# Reading mutations in a minibinder against an acyl-CoA thioester hydrolase

Target, an acyl-CoA thioester hydrolase from Actinomycetes: MAAQWSAPVRYVECDQQGVVFNGHFLTWADEASNVWWAAHGLAWDELVARGVEPVVKASSLEWSASARWGDTVTVDAETEKVGRTSVTVRFTVRVGERVCCLVRNTYVCAADGRSVPWPDDVRARLAEG

Starting minibinder: MIRLQIGPDKTAVVTVTDRDGEEVARIDVTMDSDDRAENRRLIFDAANEAGGVHADVIEREAS

Here is the predicted structure of the unmutated complex.
């Protein structure tokens, strides 16, 4: 199941030398996460209907290359681990074949401000990859 | 290498390492506020600061 987001680098995202400010990689991962949730049939409305919401508990990012004005970035999202109350998703940010940033988000299933198990049907969808 | 770790507590840490794996910079961010926009701005600024340090490291390593 492919979940991919892509966009051209915007001029306003770059410093005066045309290099993307590293903070924008967080935004790009967030955009890709929306695609990933939707690919599992778990866009916001589906989760709300089940009385739960995903909350980012932790995030890690590793930058290994720059992106520049004129580039198109592509983010591939894939499920890394599905737990009883959590899911970890890995986002790979590329320009062409060059990996620029690896992002891992750990989401927890929340209801009423506390961590709860995923509903069984939700967890089954998360496990589909 | 630049690494950013956010959470699970109300902290974030950005580290910069050289090609030998030595930590050459560390930026600790404490997110005391419930203001999500402010917390994101603090993280954004820390990631950008680390970018500048990393560029200096790359320049030294290329000489």
């Amino acid at each position: 199941m492919a979940a991919q987001w892509s966009a051209p680098v915007r001029y306003v995202e770059c410093d005066q030398q045309g290099v993307v400010f590293n903070g924008h990689f967080l935004t790009w991962a967030d955009e890709a996460s929306n695609v990933w949730w939707a690919a599992h049939g778990l866009a916001w409305d589906e989760l709300v209907a089940r009385g739960v919401e995903p909350v980012v508990k932790a995030s890690s990012l590793e930058w290994s290359a720059s992106a520049r004005w004129g580039d198109t970035v592509t983010v591939d999202a894939e499920t890394e681990k599905v737990g009883r109350t959590s899911v970890t998703v890995r986002f790979t940010v590329r320009v062409g074949e060059r990996v620029c940033c690896l992002v891992r988000n750990t989401y927890v299933c929340a209801a009423d401000g506390r961590s709860v198990p995923w509903p069984d049907d939700v967890r089954a969808r998360l496990a589909e990859g | 290498m630049i690494r950013l770790q956010i959470g699970p507590d109300k902290t974030a840490v950005v580290t910069v390492t050289d090609r030998d794996g030595e930590e050459v910079a560390r930026i600790d961010v404490t997110m005391d506020s419930d203001d999500r926009a402010e917390n994101r701005r603090l993280i954004f600024d820390a990631a950008n600061e680390a970018g500048g340090v990393h560029a200096d490291v790359i320049e030294r390593e290329a000489s």

The binder's first strand pairs with the target strand running from Ser59 to Trp63, and binder Arg3 forms a salt bridge with target Glu62. The binder's helix lies against target Phe21, Asn22, Gly23 and His24, with binder Arg40 reaching target Thr27 and Asp30.

All structures and binding effects here are computed, not measured. Each mutant is built on and compared with the current lead, the best design so far.

## L4F and R40H

The L4F/R40H variant's predicted affinity is about maintained. Leu4 packs against target Leu26, Leu61 and Trp63, whereas Phe4 touches Leu26 and Ser59 and moves its backbone hydrogen bond from Leu61 to Ser59. His40 trades the arginine's polar contacts for packing on target Leu26. The binder sits differently with no net benefit, so neither mutation is kept.

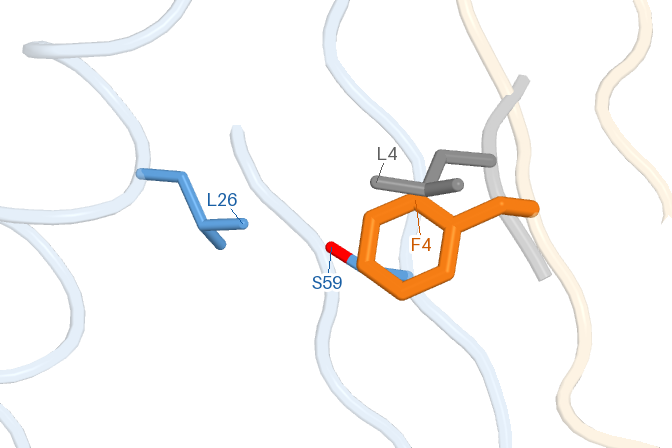
L4F near target Leu26 and Ser59, with the old binder laid onto the new pose (old side chain gray, new one orange, target residues blue). Dashes in these pictures mark polar contacts in a single prediction; the discussion ignores those that don't recur across predictions.

## I58L

Here's my read on I58L: probably a gain in affinity. Neither isoleucine nor leucine at this helix position touches the target steadily, so contacts do not explain it. Leucine generally suits helices better and may steady this one. The mutant becomes the current lead.

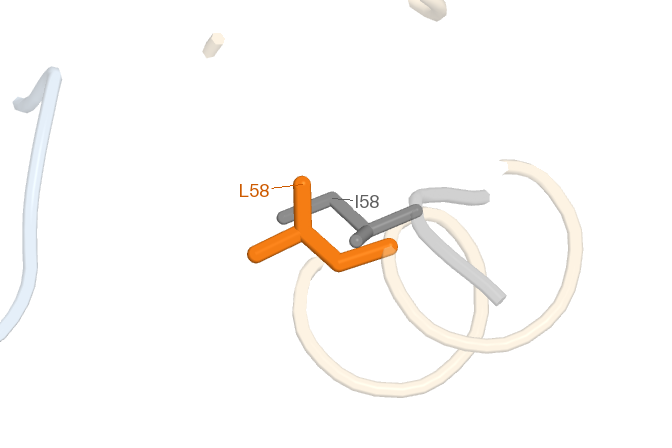
I58L, with no target residue close enough to draw.

## F44Y and N48S

Predicted affinity following F44Y and N48S turns out much lower. Phe44 covers target Gly23 and His24, but Tyr44 keeps only Gly23. Asn48 packs on target Phe21 and hydrogen-bonds to the backbone of Asn22 and Gly23, which the shorter serine apparently cannot reach. Binder Ala47 also loses target Asn22. Either mutation could be responsible, and both are dropped.

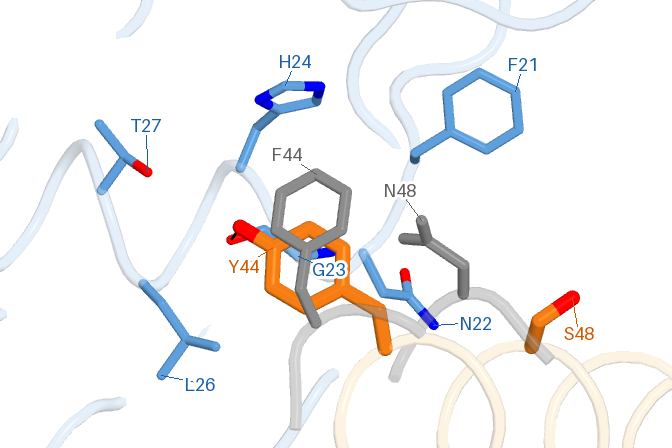
F44Y and N48S beside target Phe21, Asn22, Gly23 and His24.

## R3D and A47N

Bearing R3D and A47N, the binder is predicted to bind far less strongly. No reliable pose emerges. Aspartate puts a negative charge where Arg3 paired with target Glu62, while asparagine brings a larger, polar group where Ala47 met target Asn22 and Trp63. Repulsion and crowding are both plausible.

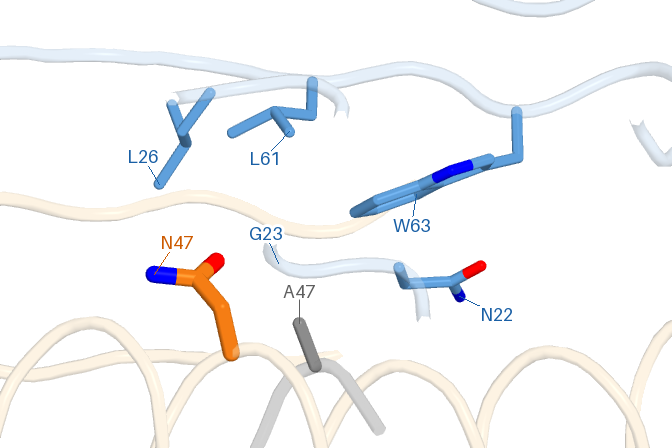
A47N among target Asn22, Gly23, Leu26, Leu61 and Trp63.

## I2N and I43L

The I2N/I43L variant's computed affinity falls steeply, and its placement becomes uncertain. In the current lead, Ile2 packs on target Trp63 and Ile43 on target Leu26. Polar asparagine is probably a poor partner for the tryptophan ring, though leucine's different branching may also matter.

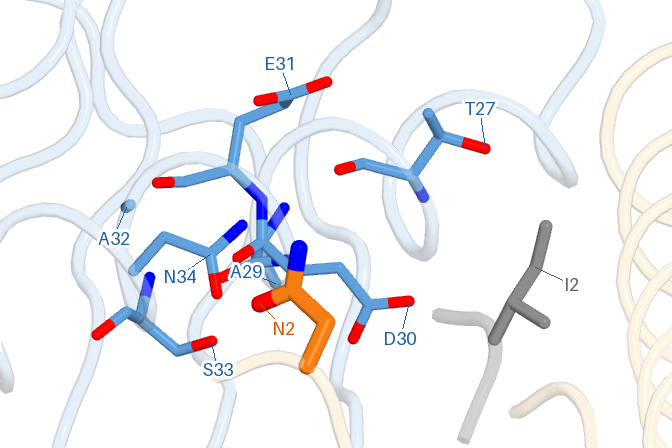
I2N, with the mutant laid onto the earlier pose, near target Thr27, Asp30 and Asn34.

## L4I and L42R

My read on L4I with L42R: probably a large loss in affinity. Position 42 has no steady target contact either way, but the strand pairing slips. Residue 4's backbone bond moves from target Leu61 to Ser59, and Ile2's from target Trp63 to Leu61. Binder Arg3 lands on target Ser60 and loses its salt bridge, a likely cost of the shift.

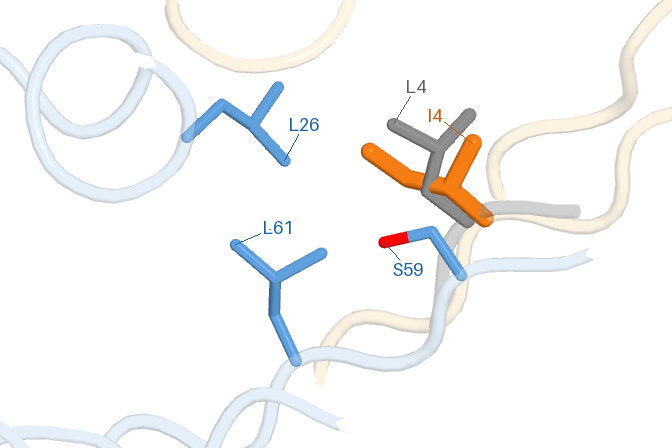
L4I near target Leu26, Ser59 and Leu61, with the old binder laid onto the new pose.

## I2M and E59R

Modelled affinity following I2M and E59R comes out higher. Met2 keeps isoleucine's packing and backbone bond with target Trp63 and also reaches target Asn22. Binder position 59 stays clear of the target. Along the helix, His54 gains target Trp63 and Ser64, and Leu58 gains target Ala65, while Ala47 loosens from Asn22 and Trp63. The credit cannot be divided, and both mutations join the current lead.

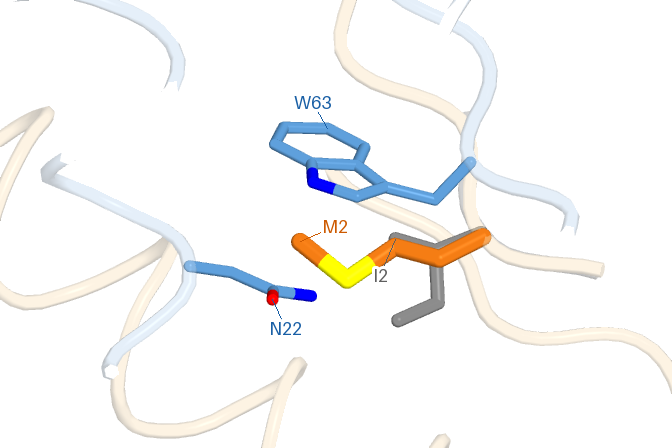
I2M beside target Asn22 and Trp63.

## R3Y and G51Y

With R3Y and G51Y, the binder is expected to hold the target far more weakly. Tyr3 packs on target Ser60 and Glu62 but cannot form a salt bridge. Gly51 only grazed target Asn22, whereas Tyr51 packs on Val19, Phe21 and Asn22 and hydrogen-bonds to Asp15. Binder Arg36 gains a salt bridge to target Glu53, while binder His54 loses Ser64. The added contacts evidently do not make up for what is disturbed.

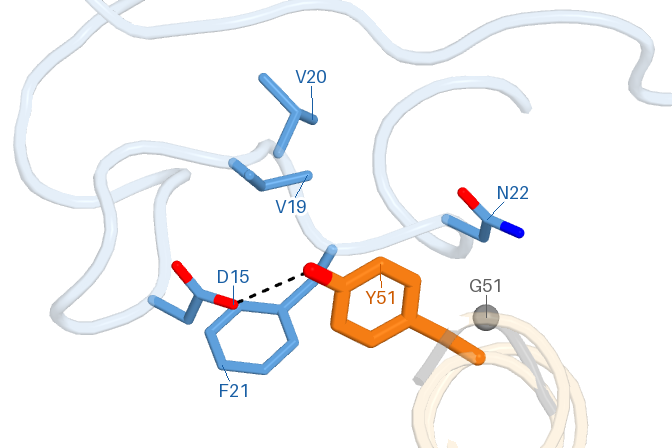
G51Y near target Asp15, Val19, Phe21 and Asn22.

## F44W

The F44W variant's predicted affinity is essentially unchanged. Tryptophan covers target Gly23 and His24 just as phenylalanine does, while binder Leu4 loses target Leu26. This surface seems to accept a larger ring without rewarding it, so Phe44 stays.

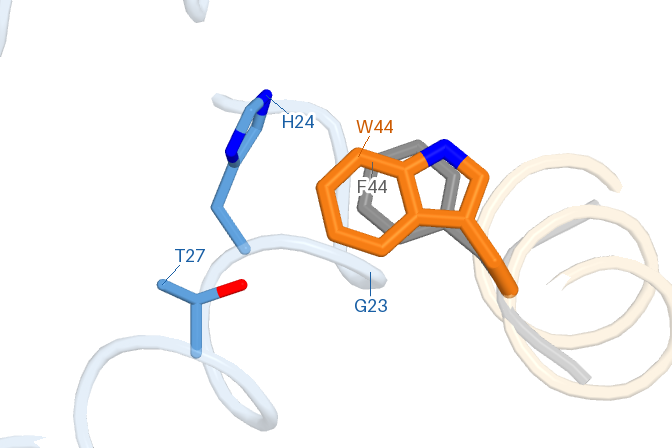
F44W beside target Gly23, His24 and Thr27.

## M2K and Q5L

Here's how I read M2K with Q5L: probably a severe loss in affinity. The mutant finds no dependable binding position. Lysine puts a charge where Met2 lay against target Asn22 and Trp63, and leucine lacks the amide with which Gln5 hydrogen-bonded to the backbone of target Ser59. Either could undermine the strand.

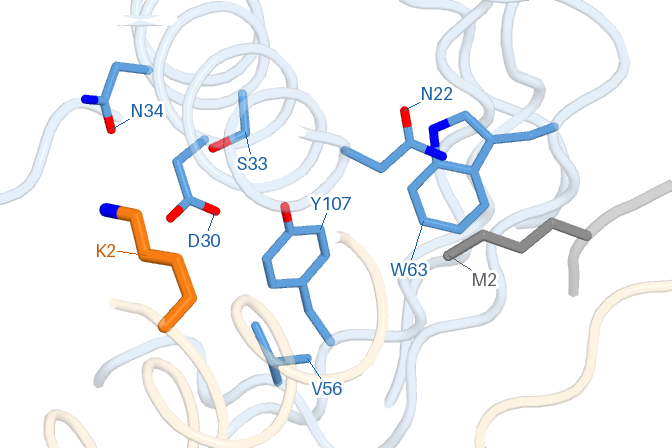
M2K, with the mutant laid onto the earlier pose, near target Asn22, Asp30 and Trp63.

## L4F

Computed affinity following L4F alone turns out far lower, with no convincing pose. The space Leu4 fills among target Leu26, Leu61 and Trp63 probably cannot take a rigid ring. The earlier mutant that tolerated Phe4 also carried R40H, came from a different lead and sat differently on the target.

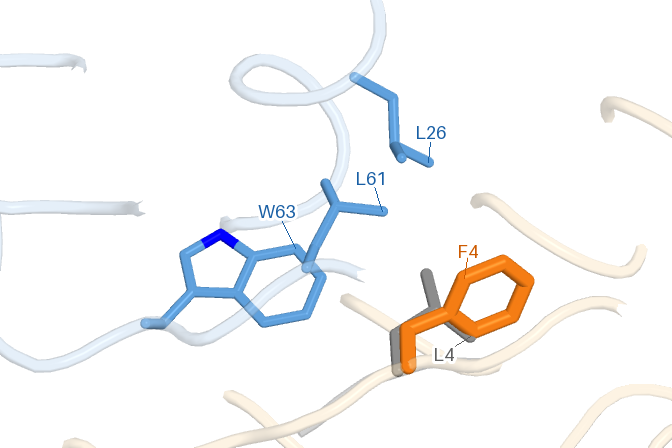
L4F among target Leu26, Leu61 and Trp63.

## G51D

Carrying G51D, the binder is predicted to bind much less strongly. Unlike glycine, Asp51 packs on target Phe21 and Asn22 and hydrogen-bonds to Asn22. Binder His54 also bonds to Asn22 but loses target Ser64, as it did in the Tyr51 mutant. Perhaps a side chain here nudges the helix out of place.

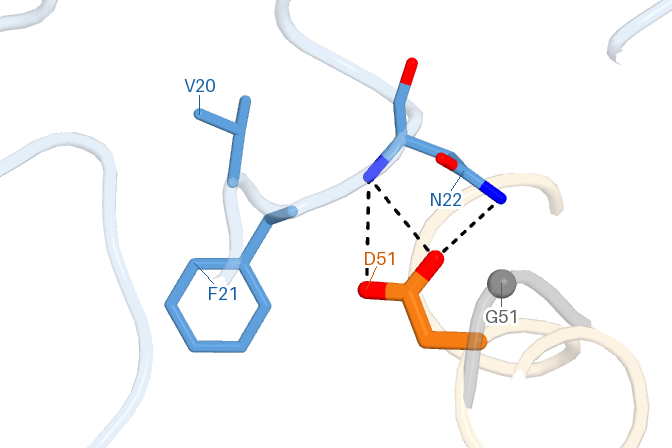
G51D beside target Val20, Phe21 and Asn22.

## M2V and P8W

The M2V/P8W variant's modelled affinity decreases sharply. Pro8 rests on target Lys57 and Ala58, while Trp8 spreads over a wider patch that includes Val55, Lys57, Val108 and Arg114. Val2 still touches target Trp63 but loses Asn22, and its backbone bond moves to Leu61. The strand slips again, breaking the salt bridge between binder Arg3 and target Glu62, which probably outweighs the new packing.

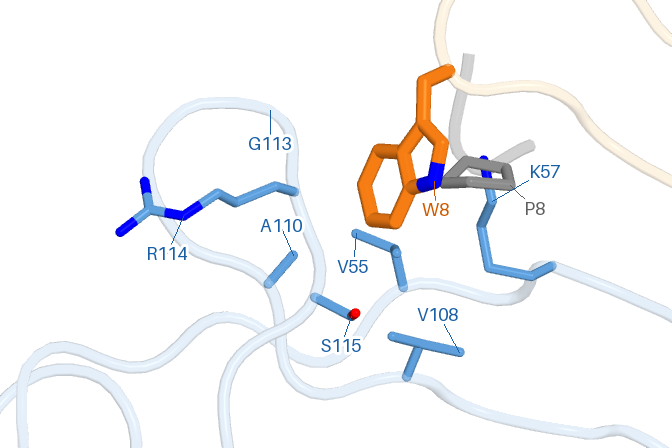
P8W near target Val55, Lys57, Val108 and Arg114, with the old binder laid onto the new pose.

## R3E

My read on R3E: probably a major loss in affinity. The binder no longer settles into a clear pose. Glutamate replaces the salt bridge to target Glu62 with like charges side by side. This single mutation supports the idea that losing Arg3 also hurt the Asp3 and Tyr3 mutants.

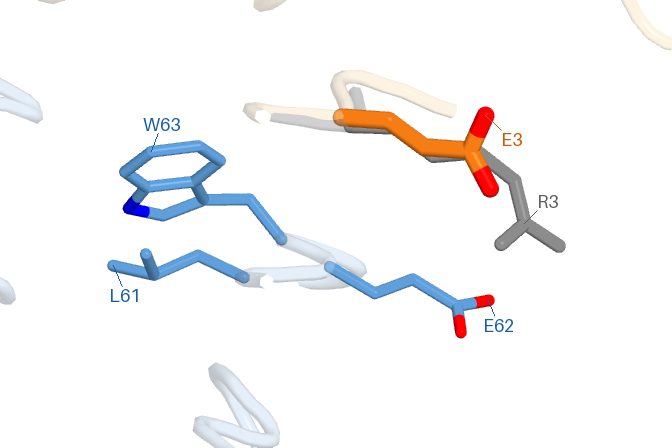
R3E beside target Leu61, Glu62 and Trp63.

## L4I and P8H

Predicted affinity following L4I and P8H ends up much lower. Ile4 only brushes target Ser59, Ser60 and Leu61, without leucine's packing or backbone bond. His8 trades proline's seat on target Lys57 and Ala58 for glancing contacts. Binder Gln5 and His54 also lose target Ser59 and Ser64, respectively. Both Ile4 mutants fare badly, though neither isolates that mutation.

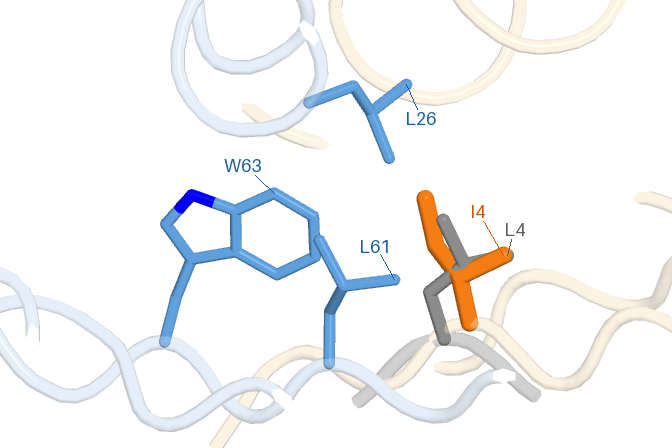
L4I among target Leu26, Leu61 and Trp63.

## A47V

Bearing A47V, the binder is expected to bind less strongly. Ala47 sits lightly against target Asn22, Gly23 and Leu26, while valine packs on these and on Trp63. Contacts alone do not explain the decline. Valine may crowd the interface, and its branched side chain suits a helix less well.

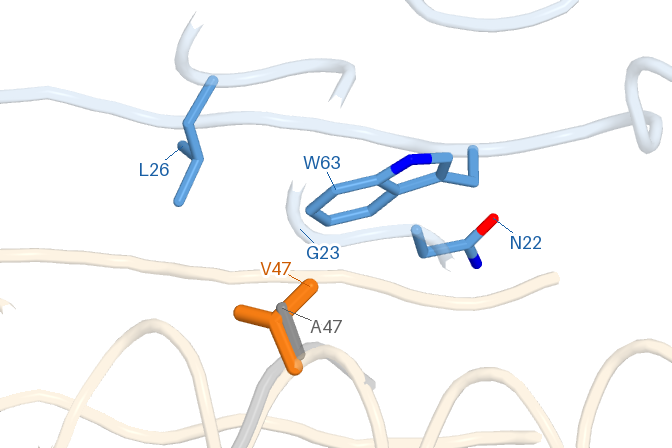
A47V among target Asn22, Gly23, Leu26 and Trp63.

## K10R and H54F

The K10R/H54F variant's predicted affinity increases. Loop position 10 makes no steady target contact with either residue. Phe54 keeps histidine's packing on target Trp63 and Ser64 and adds Ala65. A more hydrophobic ring plausibly suits this patch, although K10R may contribute. Both mutations are kept.

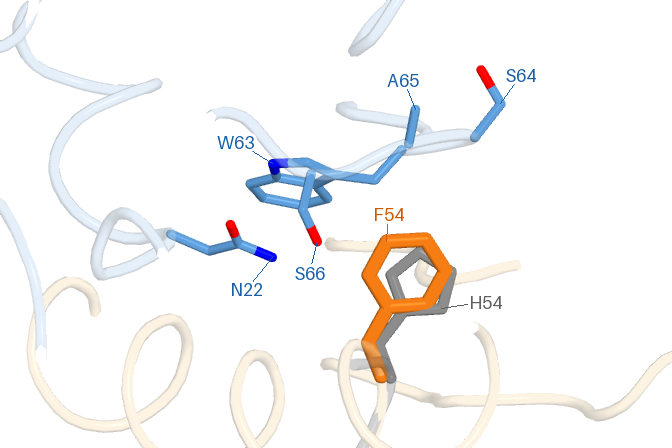
H54F beside target Trp63, Ser64 and Ala65.

## The resulting design

The best design carries I2M, K10R, H54F, I58L and E59R. It has a confidently modelled interface and is predicted to bind far better than the start.

Final sequence: MMRLQIGPDRTAVVTVTDRDGEEVARIDVTMDSDDRAENRRLIFDAANEAGGVFADVLRREAS

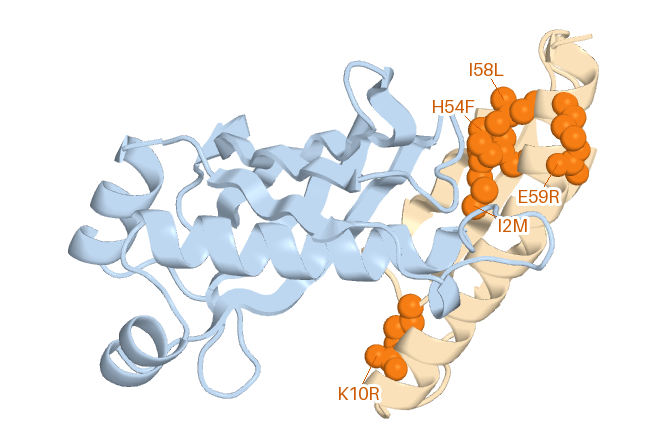
The final complex, with the target pale blue, the binder pale orange and the side chains that differ from the start as orange spheres.

## What this target wants from a binder

The predictions favor a strand whose residues 2, 4 and 6 pair with the backbone of target Trp63, Leu61 and Ser59. The preferred side chains are flexible, hydrophobic Met2 against target Trp63 and Asn22, positive Arg3 opposite target Glu62, and Leu4 against target Leu61 and Trp63. Binder Gln5, Ile6 and Pro8 continue the contact along target Ser59 to Lys57.

On the helix, they favor phenylalanine or tryptophan at 44 over target Gly23 and His24, and the Asn48 amide against the backbone of target Asn22 and Gly23. Binder Phe54 and Leu58 supply hydrophobic cover for the target's Trp63 to Ala65 stretch.

They disfavor a negative charge at binder position 3, a ring or isoleucine at 4, and added bulk at 47 or 51. Polar residues at 2 and rings larger than proline at 8 also look unfavorable, though they appear only in double mutants. Extra contacts tend not to pay when they come with a slipped strand or a lost salt bridge to target Glu62.